Client: The target is the tRNA 2-thiocytidine biosynthesis protein TtcA from a Clostridiaceae bacterium.

Target sequence: MISHGDRIAVGVSGGKDSQLLLMALSELRKFLPVKFELIGITVALGFESFDVNKLLKFYNNLDEDYHIEDTQISRVVFEVRKEKNPCSLCANMKRGAFYQAAKSLGCNKAAFAHHMDDVIETLIMSLLYEGRIHTFSPVTYLDRRDITLIRPMIYTEEKMVSACVKALGLEAIKSGCPVDGNTKRQNVKELLALLMKENKHLKANLFGAVQRSDIKGWKMKNQGEPL

Starting nanobody: QVQLVESGGGLVQAGGSLRLSCAASGADFSTMKWTWFRQAPGKEREFVAAVFAVGDSTTYLPSVKGRFTISRDNAKNTVYLQMSSLKPEDTAVYYCGGLANPYYFSRKNADYWGQGTQVTVSS

A model of the two together, with the target as the first chain:
Amino acid sequence: MISHGDRIAVGVSGGKDSQLLLMALSELRKFLPVKFELIGITVALGFESFDVNKLLKFYNNLDEDYHIEDTQISRVVFEVRKEKNPCSLCANMKRGAFYQAAKSLGCNKAAFAHHMDDVIETLIMSLLYEGRIHTFSPVTYLDRRDITLIRPMIYTEEKMVSACVKALGLEAIKSGCPVDGNTKRQNVKELLALLMKENKHLKANLFGAVQRSDIKGWKMKNQGEPL
Amino acid sequence: QVQLVESGGGLVQAGGSLRLSCAASGADFSTMKWTWFRQAPGKEREFVAAVFAVGDSTTYLPSVKGRFTISRDNAKNTVYLQMSSLKPEDTAVYYCGGLANPYYFSRKNADYWGQGTQVTVSS
Repeated sequence: MISHGDRIAVGVSGGKDSQLLLMALSELRKFLPVKFELIGITVALGFESFDVNKLLKFYNNLDEDYHIEDTQISRVVFEVRKEKNPCSLCANMKRGAFYQAAKSLGCNKAAFAHHMDDVIETLIMSLLYEGRIHTFSPVTYLDRRDITLIRPMIYTEEKMVSACVKALGLEAIKSGCPVDGNTKRQNVKELLALLMKENKHLKANLFGAVQRSDIKGWKMKNQGEPL
Repeated sequence: QVQLVESGGGLVQAGGSLRLSCAASGADFSTMKWTWFRQAPGKEREFVAAVFAVGDSTTYLPSVKGRFTISRDNAKNTVYLQMSSLKPEDTAVYYCGGLANPYYFSRKNADYWGQGTQVTVSS
């Protein structure tokens, strides 16, 4: 995932997982034989209740560069457009602002804090609500943006991520979004919890199925093709 | 019009101490981030220390942590770098830098630069 000379834009959304990712990569840099640079990038959506000072305290106590992209995405989505399904537009605009900031700062890679459980949940959501087989991959080249997306925690279970977050005392910085929470993802979490009661190997089987599948970027037998 | 003027450099024996000063004019001093960089002959400029406006936190180059202390005096519009336990490898031109944007921090760049002050550490 990480090569010598990389400059990596780490997506820091204020969530605990994204904070952990930046901290983990900062520590990893001390041990790896390759040299790479990090910059934390937060896209601020413009909600008045967003606690930017709490975010700044997180960044300022960490030995890493950062950029907070101040935007009016919340106004566009909720006040100007008044979208019936605002989360899709919001996510697209947030993603666009993030990659534009990353490229302008000279980044060749972007890192997000998706973990093993996110992969499984997204697969199940795609199957149940979209009728397709799709989930996050470990490495994705975004040719239109000329940036490589990496997910360094993708093999880590959510319970391990949560344990690290608790041990480090990390606190989420609320986005201020009035439509906070994905009910479809929560429904899938609850469904998986019920199924886990009957099969303790369920998550390992689902993740293993993803790894053995033809889903882009996962098949371990596809030599030289990260797709 | 922001201007930064460094002072306090000089020749010092290894193990000695120096205090660098950076006088800022034309700046909104208390709201800015202040940095020190250094550049040894034939080498790229490297980050040394920063002091932030929010939280008054500081960060340091690992090789100087525990030996150097950055501080700010908002009443005097001055940034300091207290250097102790100096080593010959600390020999460089030291530059003061200022960052005006509260939402941005870089260990490679600044919005404003001073002219630099020479620090030479003899063995």

Consultant: Every structure and outcome here comes from comparing computed models, not from measurement.

Client: Numbering each chain sequentially, what does V54Y+S57T+F105G do to the nanobody?

Consultant: Predicted affinity is far lower. In the parent, Val54 and Ser57 of CDR2 hydrogen-bond to the target's Asn60, while Phe105 of CDR3 lies against the target's Tyr66 and pairs with its backbone. The mutant has no reliable binding pose. Glycine removes a ring and loosens the backbone, but any of the three substitutions could contribute.

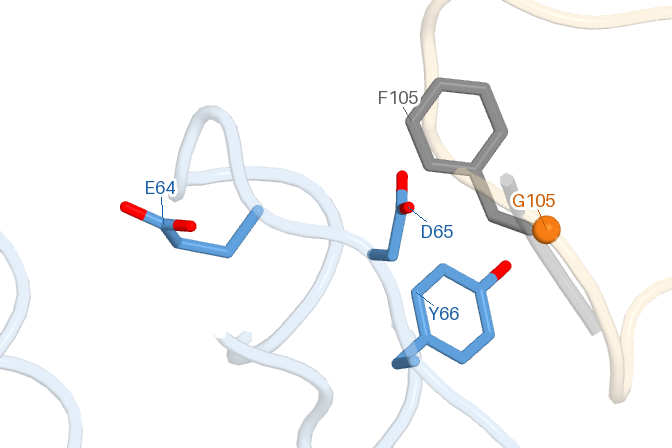
F105G beside target Asp65 and Tyr66, with the old side chain gray, the new one orange and target residues blue. Each close-up shows one of several predicted models, with close polar atoms joined by dashes; only those that persist from model to model count as bonds in the text.

Client: What about F52S+Y103Q+R107S?

Consultant: The modelled interface deteriorates severely. The parent's Phe52 touches target Asn60, its Tyr103 rests on target Val52, Ile68 and Asp70, and its Arg107 forms a salt bridge with target Asp65. Removing two rings and a positive charge plausibly explains why the mutant cannot be placed with confidence.

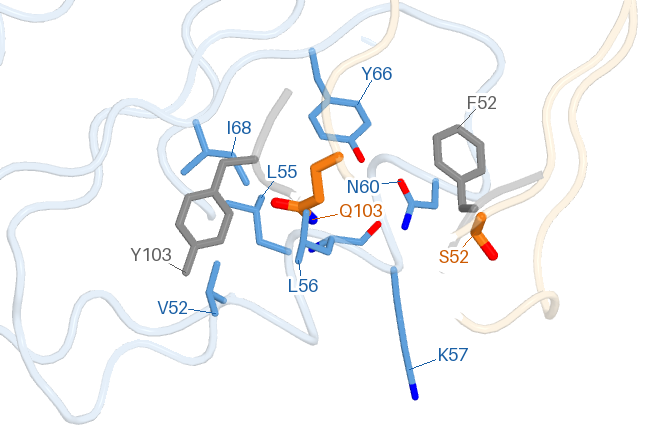
Y103Q and F52S overlaid on the parent's pose, near target Val52, Asn60 and Ile68.

Client: And F52N+V54E+K108Y?

Consultant: This is predicted to be harmful. The parent's Val54 sits against target Leu56, and its Lys108 pairs with target Glu37. Glutamate puts a charge at a hydrophobic contact, and tyrosine cannot form the salt bridge. Either might matter, though the mutant's pose is too uncertain to tell.

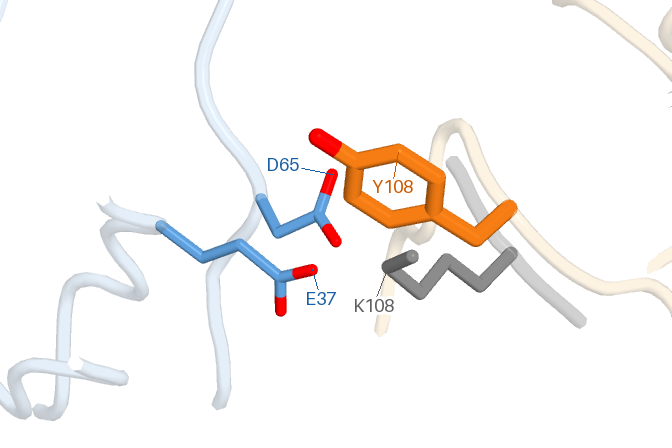
K108Y with target Glu37 and Asp65.

Client: How does F52Y+Y103E+K108E fare?

Consultant: It is expected to reduce affinity greatly, and no dependable pose emerges. Glutamates replace both the ring lying on target Val52 and Ile68 and the lysine facing target Glu37. Repulsion from this acidic surface, which includes Asp70, is a reasonable inference.

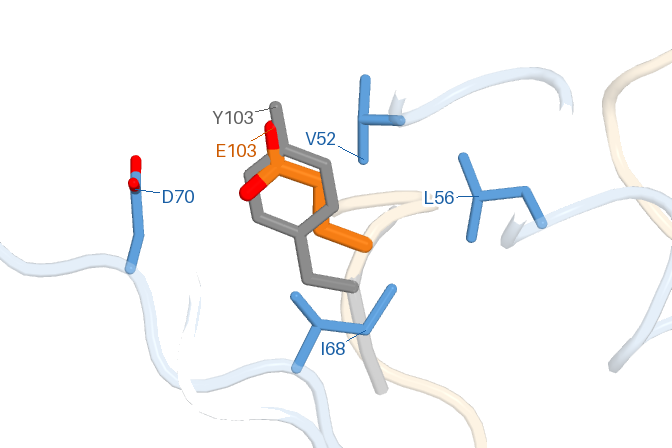
Y103E superimposed on the parent's pose, by target Val52, Ile68 and Asp70.

Client: What happens with F52K alone?

Consultant: It is predicted to be harmless, with no clear gain, so the parent stays. Like phenylalanine, lysine leans on target Asn60, and it adds a hydrogen bond to the backbone of target Leu62. Elsewhere, binder Pro102 gains a backbone bond to target Tyr66, while binder Arg107 loses one to target Glu64 and nears the like-charged target Arg29. These shifts may cancel out.

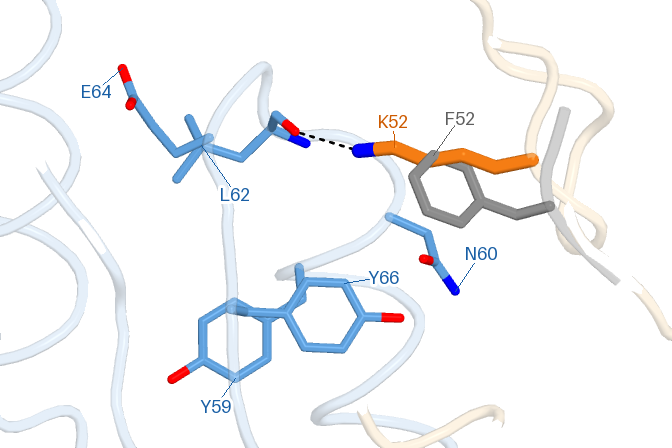
F52K among target Asn60, Leu62 and Tyr66.

Client: And F105N+S106N+R107N?

Consultant: Predicted affinity is lower. The parent's Ser106 only grazes the target, but its two neighbors hold target Tyr66 and the acidic Asp63 to Asp65 loop. Asparagines offer neither a ring nor a charge, which may be why the mutant finds no convincing pose.

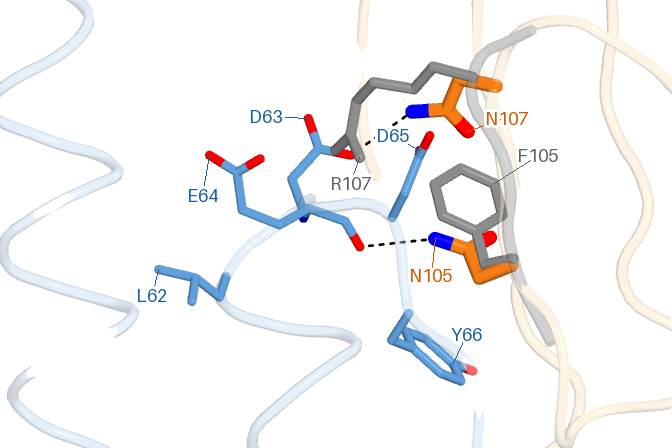
R107N and F105N along target residues Leu62 to Tyr66.

Client: What does Y104H do?

Consultant: The modelled interface improves, and this mutant becomes the parent. Tyrosine lies against the target's His67 and Leu105. Histidine gives up the leucine contact but stays on His67 and hydrogen-bonds to it, suggesting that a smaller ring with a well-placed polar atom suits this spot.

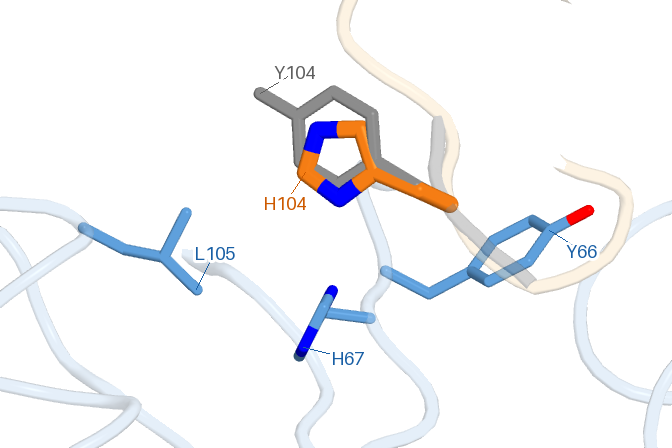
Y104H next to target His67 and Leu105.

Client: How about K33N+F52K+V54I?

Consultant: The set is predicted to be helpful and is carried forward. Binder Lys52 hydrogen-bonds to target Asn60, replacing phenylalanine's contacts with Asn60 and Tyr66. Binder Ile54 keeps valine's hold on target Leu56 and Asn60, though not Lys57, and Asn33 in CDR1 makes no lasting contact. F52K alone is neutral in the starting design, so the gain may need the other substitutions or the new background.

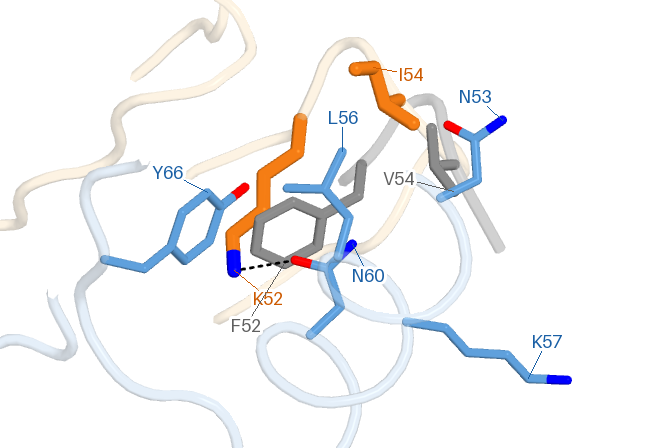
V54I and F52K with target Leu56, Lys57, Asn60 and Tyr66.

Client: What is the effect of F105S?

Consultant: Predicted affinity is much lower. Serine keeps both the backbone pairing and some contact with target Tyr66. However, binder Thr59 loses its hydrogen bond to target Asp63, and binder Arg107 its salt bridge to target Asp65, while binder Ser57 gains a bond to target Asn60. The phenyl ring probably helps seat the nanobody against the acidic loop.

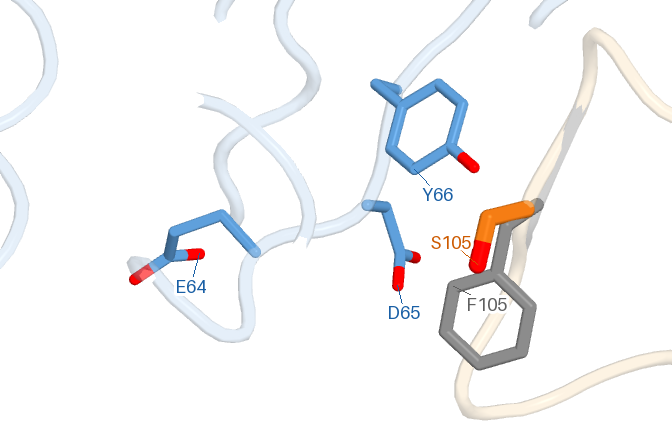
F105S beside target Glu64, Asp65 and Tyr66.

Client: And P102W+Y103F+H104L?

Consultant: It is predicted to be very harmful. Binder Trp102 reaches target Val52 and Leu56, which the parent's Tyr103 covers, while Phe103 retains only target Ile68. Binder Leu104 touches target His67 but loses the hydrogen bond. Tryptophan may displace its neighbor, although the three effects cannot be separated.

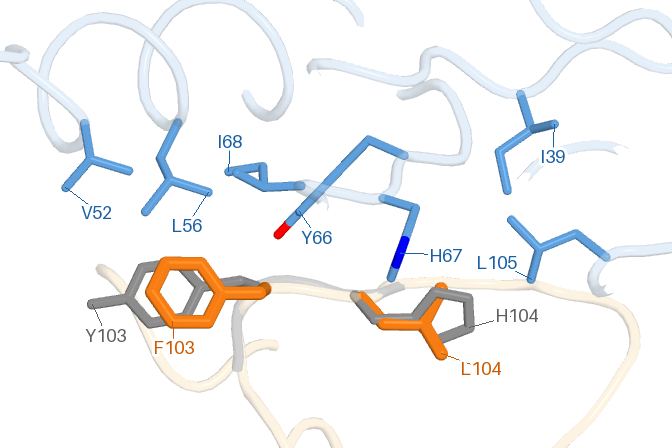
Y103F and H104L near target Val52, Leu56, His67 and Ile68.

Client: What comes of W34M+D56G+A110P?

Consultant: It is expected to enhance affinity, and it becomes the parent. None of these positions, one in each CDR, touches the target consistently before or after. Binder Ser106 gains a hydrogen bond to target Asp65, perhaps through altered loop shape, but direct contacts at the substituted sites do not explain the result.

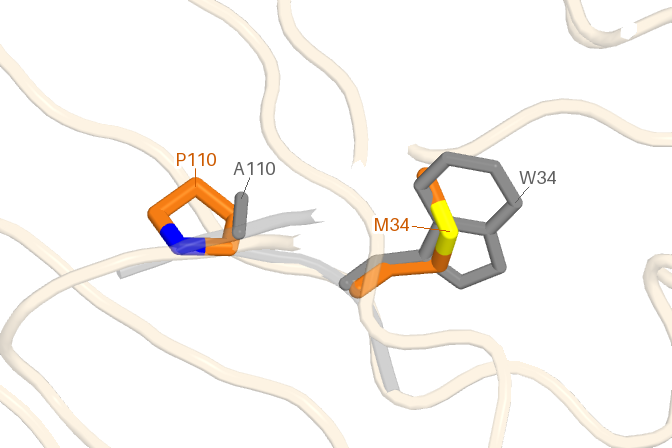
W34M and A110P, with no target residue near enough to draw.

Client: How does S57I+T59S+P102R compare?

Consultant: The modelled interface deteriorates sharply. Binder Ile57 extends from target Asn60 to Asn61, and binder Arg102 gains contacts with target Asn53, Leu56 and Tyr66. Yet binder Ser59 hardly reaches target Asp63, losing threonine's hydrogen bond, and binder Ser106 lets go of target Asp65. The new contacts apparently cannot make up for a weaker hold on the acidic loop.

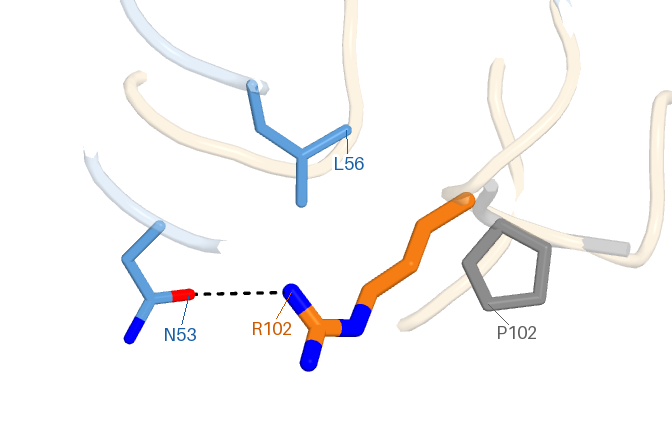
P102R with target Asn53 and Leu56.

Client: What about T59I+Y103V+F105L?

Consultant: Predicted affinity is far lower, with no trustworthy pose. Isoleucine lacks the hydroxyl that bonds to target Asp63, and smaller aliphatic side chains replace the rings on target Ile68 and Tyr66. Hydrophobic character alone seems insufficient, though no single substitution can be blamed.

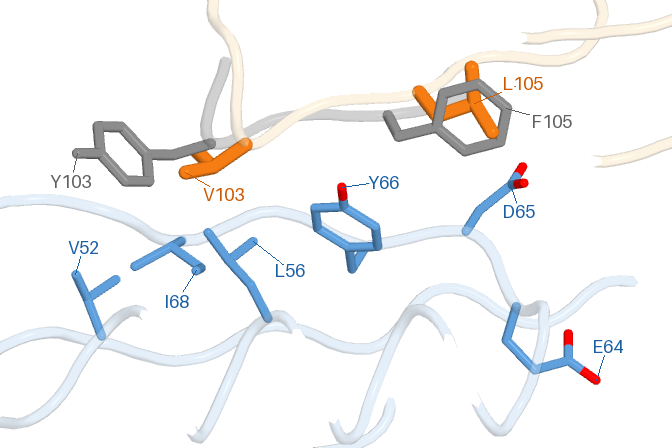
Y103V and F105L laid onto the parent's pose, near target Val52, Leu56, Tyr66 and Ile68.

Client: And S57H?

Consultant: Predicted affinity is essentially unchanged, so the parent is kept. Histidine touches target Asn60 as serine does and adds a hydrogen bond to its backbone, but the bond from binder Ser106 to target Asp65 disappears. It looks like an even trade.

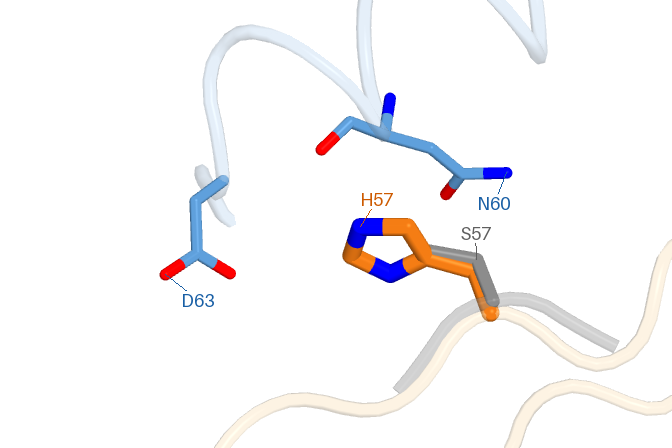
S57H by target Asn60 and Asp63.

Client: Which design comes out best overall?

Consultant: The one carrying K33N+W34M+F52K+V54I+D56G+Y104H+A110P. Its interface is confidently modelled, and its predicted affinity is far higher than the starting nanobody's.

Final sequence: QVQLVESGGGLVQAGGSLRLSCAASGADFSTMNMTWFRQAPGKEREFVAAVKAIGGSTTYLPSVKGRFTISRDNAKNTVYLQMSSLKPEDTAVYYCGGLANPYHFSRKNPDYWGQGTQVTVSS

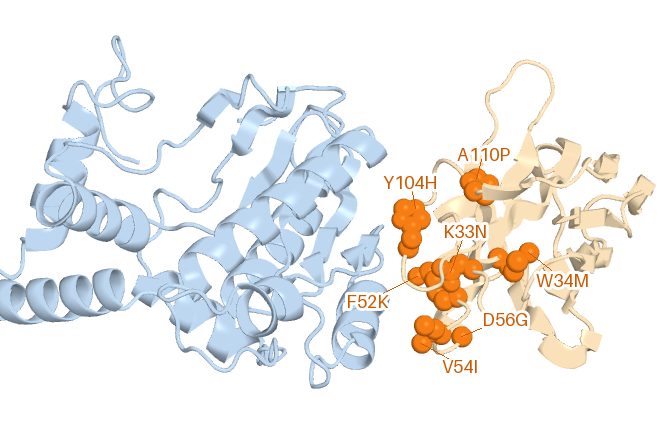
The whole final complex, with the target pale blue, the binder pale orange and side chains that differ from the start as orange spheres.

Client: So what does this target want from a binder?

Consultant: The predictions favor a CDR3 that pairs backbone to backbone with the target's Tyr66 to Ile68 strand. On the binder, that means Tyr103 covering target Val52, Leu56 and Ile68, His104 hydrogen-bonding to target His67, and Phe105 against target Tyr66. Single substitutions support the choices at 104 and 105, whereas the case for Tyr103 rests on combined ones.

They also favor positive or hydrogen-bonding partners for the target's acids: binder Arg107 for Asp63 and Asp65, Lys108 for Glu37, Thr59 for Asp63 and Ser106 for Asp65. In CDR2, a branched hydrophobic residue at 54 suits target Leu56, while positions 52 and 57 tolerate some variety around target Asn60. The models argue against shrinking the rings at binder positions 103 and 105, bringing glutamates to this face, or trading bonds to the acidic loop for extra contacts elsewhere.